Researcher: The target is a tyrosine-protein phosphatase from Sellimonas.

Target sequence: MIDLHMHILAGMDDGAGSIQEAVRMAEIASDCRVKAVAATCHAHFSPQTREDYVLRYRKQMKRLRAELEKRRIPLKVYSGAEILVDKSTSLLLSEKQIITINGSRYPLIEFPFGVAGETLFREALAFLDYGYTPIIAHPERYDCVKEEYGILYRLYEAGILLQINKGSLLGEFGQRAKKAAFWMLDHCLAHVVASDSHDSVLRTPDLEETARIMELAFGLGSVEILLNENPRRILANREVIRSR

Starting minibinder: MEKTFTREELLKKIDELLEEAEKFPSLYAKLSRVKYEVKYQSDDSLLAFASKQVRKLKELIEEELKKE

The predicted pose of the binder on its target:
């Protein structure tokens, strides 16, 4: 399996707090048959602070990769970010300063949970105008999605990719998010499932339980596409499989 | 069986812990994220897991304070 949404870099955000926790998260992922991850820390920078962010990011990536090699943990870590769409996003887009998964055309983006559906749709479309194909992180967790599923169809038909959090399928983010996540799988509206892991205890990189739930409810093909083939295509900057 | 806090109880607990966590940037960031998620999502069924997160973060803060 490949996990494109993981807060694994030590001290970068609300994810791994230390290199020891980062290594423990990597061990959990590897033990659960994850072979590659994207290190998608929260990206909190302006054009003026981007260079400092990138230097900090590269330092922690190098540190993590060195520890994984030293400990012989068979996990490949790719570059990425989880980008909060805000007032500075249009400037970052126009200046080609958006960080993507593995330098591909695929940025992983998120919104405030209370974002209006029309704002979410308009801002996601803006990425297409600059030649990106955005992946919306955990759309099942937004109030506008939980209230009305129609926006998922609009996003999908526009060519925008949708990533379900494993925790939503486990009920960790409430019953409305769980219902929306199962709706997305049942109606083939998702492109990727990922951990959005933050620690080694509660929000872990363990994808095995989620993969079993998906296999039982939707078949092994859903696991192969959403946890394997589409993540692999995204890392390779290739077109994803669209099951609708 | 662990107690699920009400939204108001949980936000109050998080604010108290944020004061204690000011010296620990990583734990402060984790608490701040949980506060944001609890405050800006209306589905009370998420509070069960959020209560577990806050209890774990409290334990970690207490461990860090003992190292002083």
């Amino acid at each position: 399996m490949i996990d494109l949404h993981m807060h694994i870099l030590a001290g970068m955000d609300d994810g791994a707090g230390s290199i020891q926790e980062a290594v423990r998260m990597a061990e959990i992922a590897s033990d659960c048959r994850v072979k590659a991850v994207a290190a998608t820390c929260h990206a909190h920078f302006s054009p003026q602070t981007r260079e400092d962010y990138v230097l900090r990011y590269r330092k922690q990536m190098k540190r993590l990769r060195a520890e994984l090699e030293k400990r012989r943990i068979p996990l490949k870590v790719y570059s990425g970010a989880e980008i909060l769409v805000d007032k500075s996003t249009s400037l970052l887009l126009s200046e080609k300063q958006i960080i993507t998964i593995n330098g591909s055309r695929y940025p992983l983006i998120e919104f405030p949970f209370g974002v209006a559906g029309e704002t979410l749709f308009r801002e996601a479309l803006a990425f297409l105008d600059y030649g990106y194909t955005p992946i919306i992180a955990h759309p099942e967790r937004y109030d506008c999605v939980k209230e009305e599923y129609g926006i998922l169809y609009r996003l999908y038909e526009a060519g925008i990719l949708l990533q379900i959090n494993k925790g939503s399928l486990l009920g960790e983010f409430g019953q409305r998010a769980k219902k929306a996540a199962f709706w997305m799988l049942d109606h083939c509206l998702a492109h990727v499932v990922a951990s959005d892991s933050h620690d080694s205890v509660l929000r872990t990189p363990d994808l095995e339980e989620t993969a079993r739930i998906m296999e039982l409810a939707f078949g092994l093909g859903s696991v192969e596409i959403l946890l394997n083939e589409n993540p692999r295509r995204i890392l390779a900057n290739r077109e994803v499989i669209r099951s609708r | 069986m662990e107690k699920t806090f009400t939204r108001e109880e949980l936000l109050k607990k998080i604010d108290e812990l944020l004061e204690e966590a000011e010296k620990f940037p990583s734990l402060y960031a984790k608490l701040s994220r949980v506060k944001y998620e609890v405050k800006y999502q209306s589905d009370d069924s998420l509070l069960a897991f959020a209560s577990k997160q806050v209890r774990k973060l409290k334990e970690l803060i207490e461990e860090e304070l003992k190292k002083e």

Modeller: All structures and effects here come from comparing computed models of the complex, and none is measured.

Researcher: The first design carries p.Phe49Tyr, in the binder's third helix, where phenylalanine rests against target Glu172, Leu202 and Arg203. What does adding a hydroxyl do?

Modeller: The predicted effect is strongly negative. Tyr49 hydrogen-bonds to target Glu172 and the Leu202 backbone but stops packing against Leu202 and Arg203, while binder Ala29 and Lys30 lose target Asp14. Accommodating the hydroxyl may shift the whole binder.

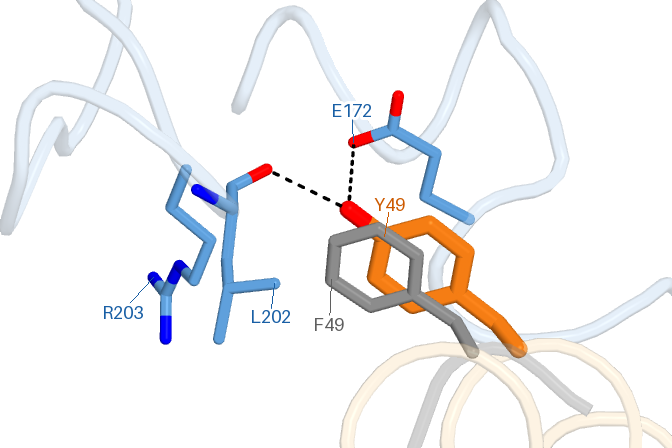
The p.Phe49Tyr site, with the old side chain gray, the new one orange, and target Glu172, Leu202 and Arg203 blue. Only one of the repeated predictions is pictured each time, with dashes for its possible hydrogen bonds; the text counts only contacts that most of the models share.

Researcher: In helix 2, binder Lys30 forms a salt bridge with target Glu21 and hydrogen bonds to the backbone of Asp14, Gly15 and His198. What about p.Lys30Gln?

Modeller: Predicted affinity decreases sharply. No reliable binding arrangement emerges, so the new contacts are unknown. Presumably a neutral amide cannot replace an ammonium group that engages several oxygens at once.

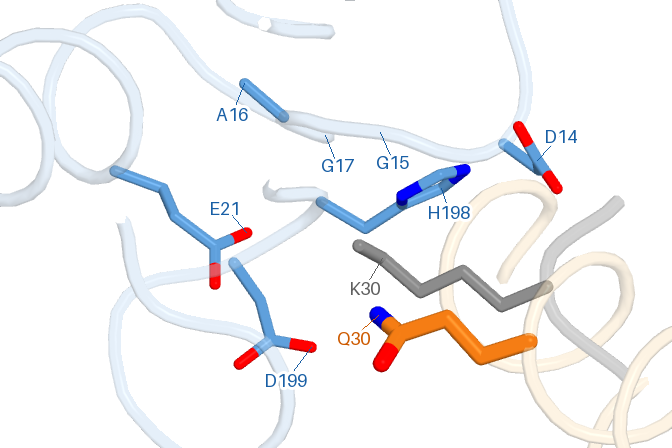
The p.Lys30Gln site, with target residues including Asp14, Gly15, Glu21 and His198.

Researcher: Binder Ser26, a turn earlier, lies against target Gly17. How does p.Ser26Asn fare?

Modeller: It is predicted to stabilize the complex, and this design becomes the incumbent. Asn26 keeps that contact and adds hydrogen bonds to the target backbone at Asp13 and Gly15. The longer amide seems to reach groups that serine cannot, outweighing the salt bridges lost from binder Lys30 and Arg33 to target Glu21 and Glu110.

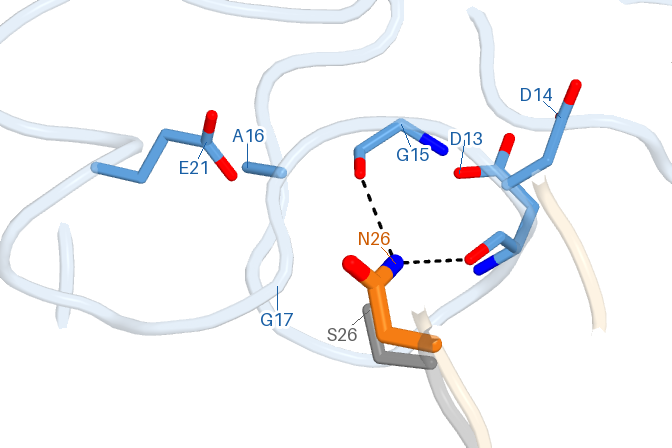
Mutation p.Ser26Asn beside target Asp13, Gly15 and Gly17.

Researcher: With Asn26 carried forward, what comes of p.Leu46Arg? This helix 3 leucine sits against target Phe173.

Modeller: The predicted effect is negative. Arg46 still meets Phe173, but its charge lies near target Arg141, and binder Glu37 loses its salt bridge to target Arg203. Repulsion between like charges is a likely cause.

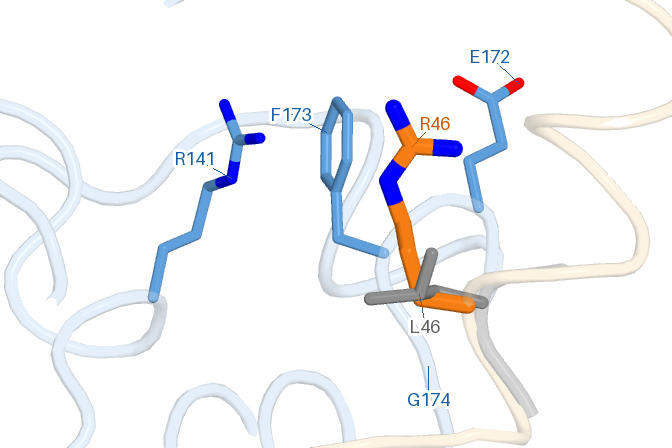
Mutation p.Leu46Arg with target Arg141 and Phe173.

Researcher: Binder Ala29, in helix 2, touches target Asp14. What happens when p.Ala29Gly removes its methyl group?

Modeller: Predicted affinity decreases. Gly29 hardly reaches Asp14, and binder Arg33 also stops packing there. The methyl probably fills a small space, and glycine may loosen the helix too.

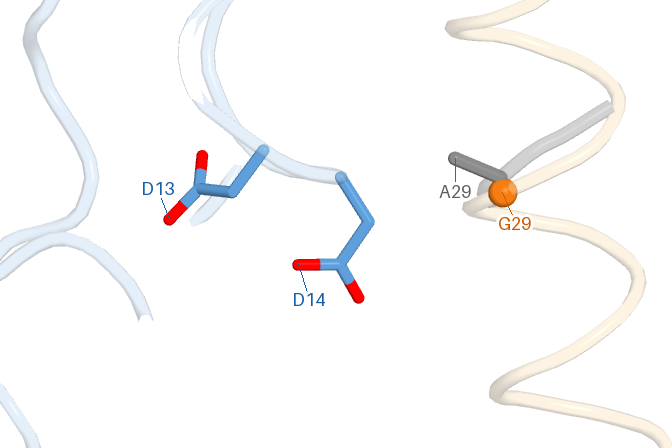
The p.Ala29Gly site beside target Asp13 and Asp14.

Researcher: Back at binder Leu46 and its contact with target Phe173, what does p.Leu46Ile do?

Modeller: The predicted effect is neutral, so the incumbent keeps leucine. Ile46 rests on the same ring, suggesting that either branching pattern serves when the side chain is hydrophobic and of this size.

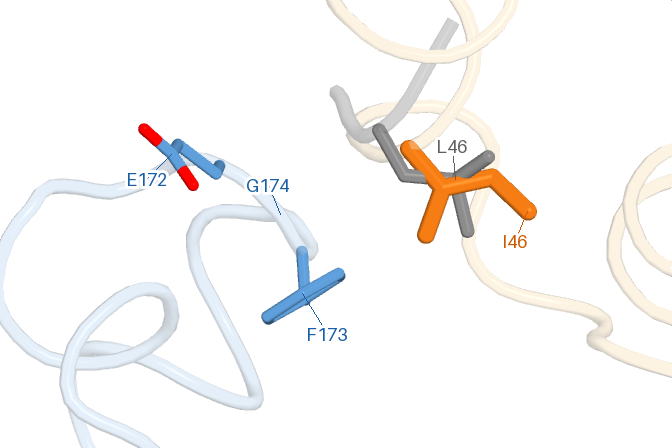
Mutation p.Leu46Ile with target Glu172, Phe173 and Gly174.

Researcher: Binder Glu37, in helix 2, lies against target Phe113 and pairs with Arg141 and Arg203. How does p.Glu37Asn compare?

Modeller: It is predicted to destabilize the complex. Asn37 only grazes target Phe113 and Arg141, and both salt bridges disappear. A shorter, neutral side chain apparently lacks the reach and charge that suit these arginines.

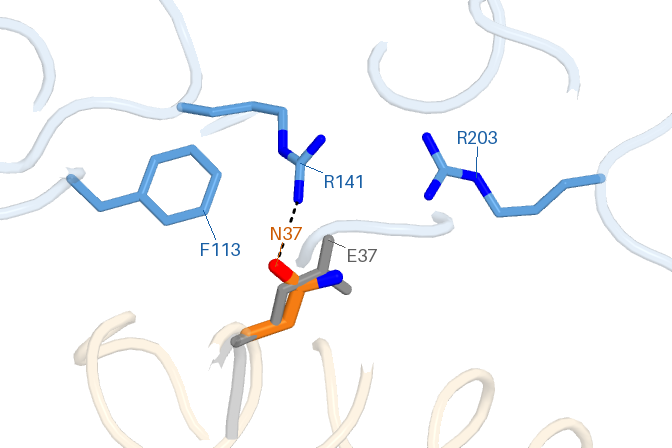
Mutation p.Glu37Asn with target Phe113, Arg141 and Arg203.

Researcher: What if p.Ala29Asn puts an amide where the binder's methyl meets target Asp14?

Modeller: Predicted affinity decreases greatly. Asn29 finds no consistent partner, and binder Asn26 loses its hydrogen bonds to the target backbone, as does Lys30 at target Asp14. Other contacts form, but the larger residue appears to push the helix out of its favorable position.

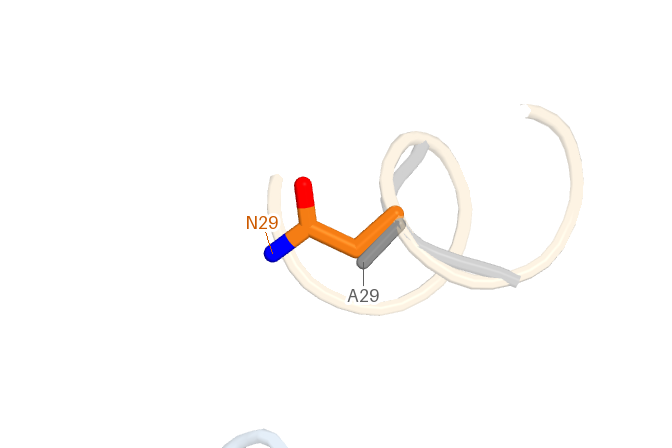
The p.Ala29Asn site, with the old binder laid onto the new pose and no target residue near enough to draw.

Researcher: And p.Ala29Arg, which replaces that same methyl beside target Asp14 with a long, positive side chain?

Modeller: The predicted effect is negative. Arg29 lies along target Asp13 and Asp14 and hydrogen-bonds to the Asp13 backbone, but forms no salt bridge, and binder Asn26 again loses its backbone bonds. Taken together, the variants suggest that alanine is big enough to touch this loop and small enough to leave its neighbors in place.

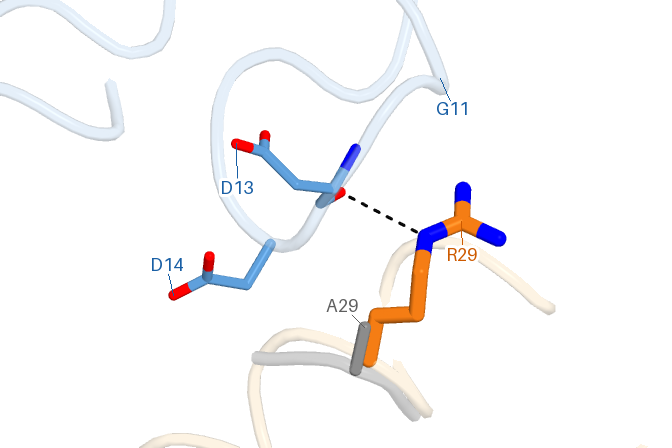
Mutation p.Ala29Arg with target Gly11, Asp13 and Asp14.

Researcher: In helix 3, binder Gln53 leans on target Leu202. What follows from p.Gln53Asp?

Modeller: It is predicted to destabilize the complex severely. Asp53 still touches Leu202, but over in helix 2, binder Asn26 loses its backbone bonds and Ala29 leaves target Asp14. A short, charged group may sit poorly beside leucine and shift the binder.

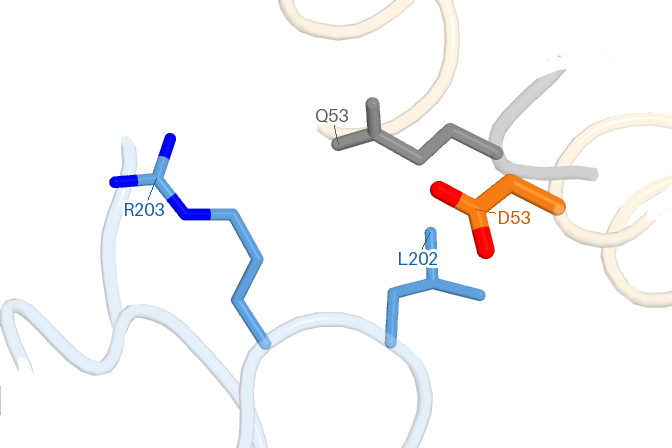
The p.Gln53Asp site with target Leu202 and Arg203.

Researcher: How does p.Gln53Thr, an uncharged replacement, do at that contact with target Leu202?

Modeller: Predicted affinity decreases relative to the incumbent. Thr53 keeps the contact, but binder Lys56 loses target Val201, and binder Asp43 loses its bond to the target Gln175 backbone. Both replacements are shorter than glutamine, so reach may matter, with aspartate's charge perhaps adding a penalty.

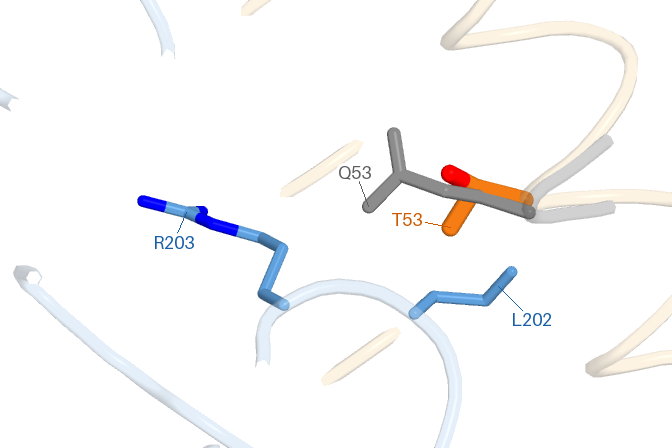
The p.Gln53Thr site with target Leu202 and Arg203.

Researcher: Binder Ser42, in the loop between helices 2 and 3, just brushes target Asp143 and Arg176. What about p.Ser42Thr?

Modeller: Predicted affinity is essentially unchanged, and serine stays. Thr42 makes no lasting contact with the target, so this position probably contributes little with either residue.

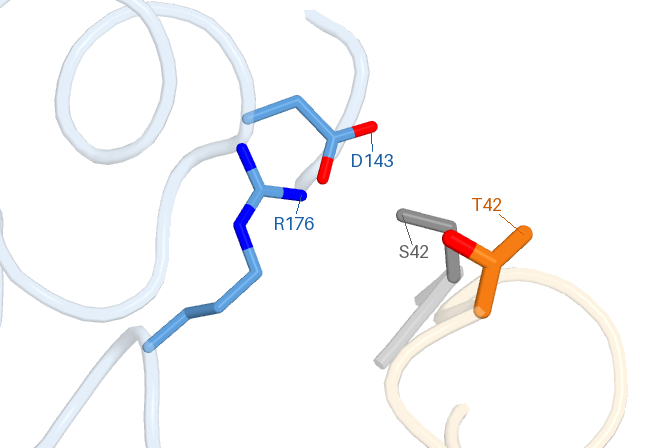
Mutation p.Ser42Thr with target Asp143 and Arg176.

Researcher: Binder Lys56, in helix 3, lies across target Val201 and Leu202. What is the effect of p.Lys56Tyr?

Modeller: Predicted affinity increases, making the design with Asn26 and Tyr56 the incumbent. Tyrosine touches the same residues, so the contacts alone do not explain the gain. Its broad ring may cover this hydrophobic patch better than a flexible, charged lysine.

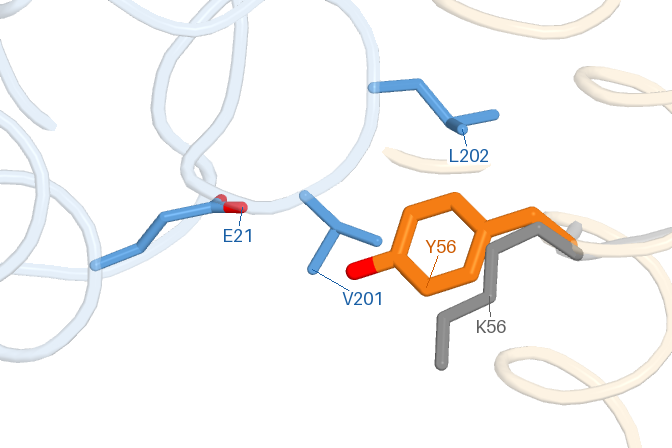
Mutation p.Lys56Tyr with target Glu21, Val201 and Leu202.

Researcher: On that background, what does p.Ser45Asn do? This serine, early in helix 3, touches target Gln175 and hydrogen-bonds to its backbone.

Modeller: The predicted effect is negative. Asn45 meets target Gly174 and hydrogen-bonds to Gln175, but the bond to the backbone is gone. The smaller serine plausibly fits closer to the target's main chain.

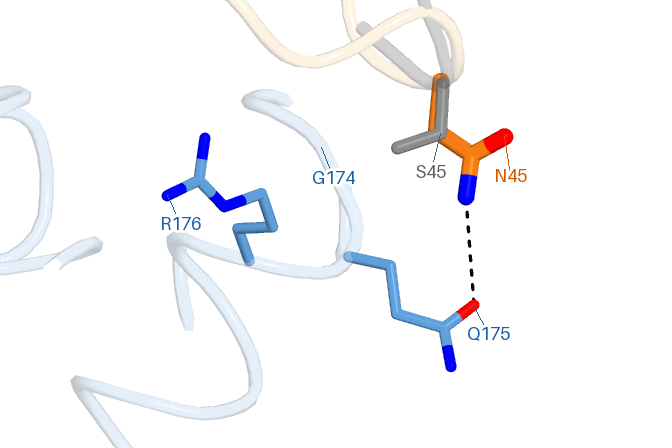
The p.Ser45Asn site with target Gly174, Gln175 and Arg176.

Researcher: Gln41, in the binder's loop, rests against target Phe113. What happens when p.Gln41Asn shortens it?

Modeller: Predicted stability stays about level, and the incumbent stands. Asn41 hydrogen-bonds to the target Phe173 backbone instead, while binder Glu37 loses contact with target Phe113 and binder Lys52 gains target Leu202. The gains and losses may simply cancel.

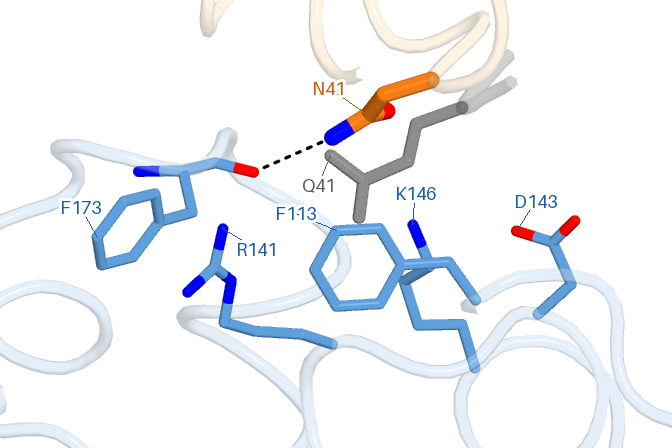
Mutation p.Gln41Asn with target residues including Phe113, Arg141 and Phe173.

Researcher: Which design is best overall?

Modeller: The one carrying p.Ser26Asn and p.Lys56Tyr. Its predicted affinity exceeds that of the starting design, and its interface is modelled with confidence.

Final sequence: MEKTFTREELLKKIDELLEEAEKFPNLYAKLSRVKYEVKYQSDDSLLAFASKQVRYLKELIEEELKKE

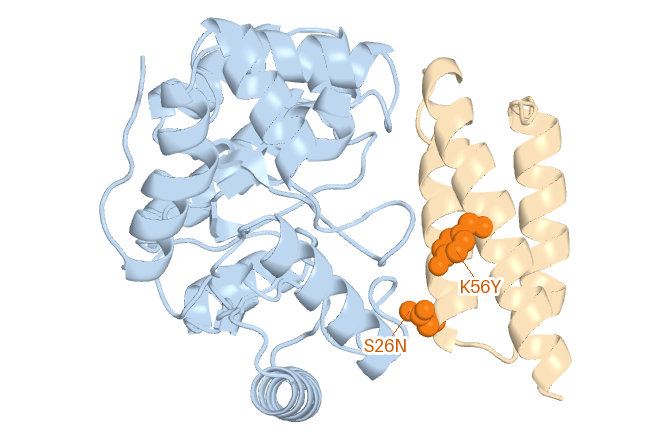
The whole final complex, with the target pale blue, the binder pale orange, and the side chains from p.Ser26Asn and p.Lys56Tyr as orange spheres.

Researcher: So what does this target want from a binder?

Modeller: The predictions favor a helix 2 fitted closely to the target loop from Asp13 to Gly17. That calls for asparagine at binder position 26 and lysine at 30 to bond with the backbone, and a small alanine at 29. Farther along, binder Glu37 supplies a long, acidic side chain for target Arg141 and Arg203. In the final model, binder Arg33, Tyr36 and Asp43 also engage target Glu110, Phe113 and Arg176 respectively, though no mutation tests them.

In helix 3, they favor a small serine at 45 for the target Gln175 backbone, leucine or isoleucine at 46 for target Phe173, and binder Phe49, Gln53 and Tyr56 gathered around target Leu202. Binder loop positions 41 and 42 tolerate the conservative changes tried.

They most strongly disfavor tyrosine at 49, glutamine at 30, asparagine at 29 and aspartate at 53. They also argue against glycine or arginine at 29, asparagine at 37 or 45, arginine at 46 and threonine at 53. A new hydrogen bond does not ensure higher predicted affinity, so each has to be weighed against the contacts it displaces.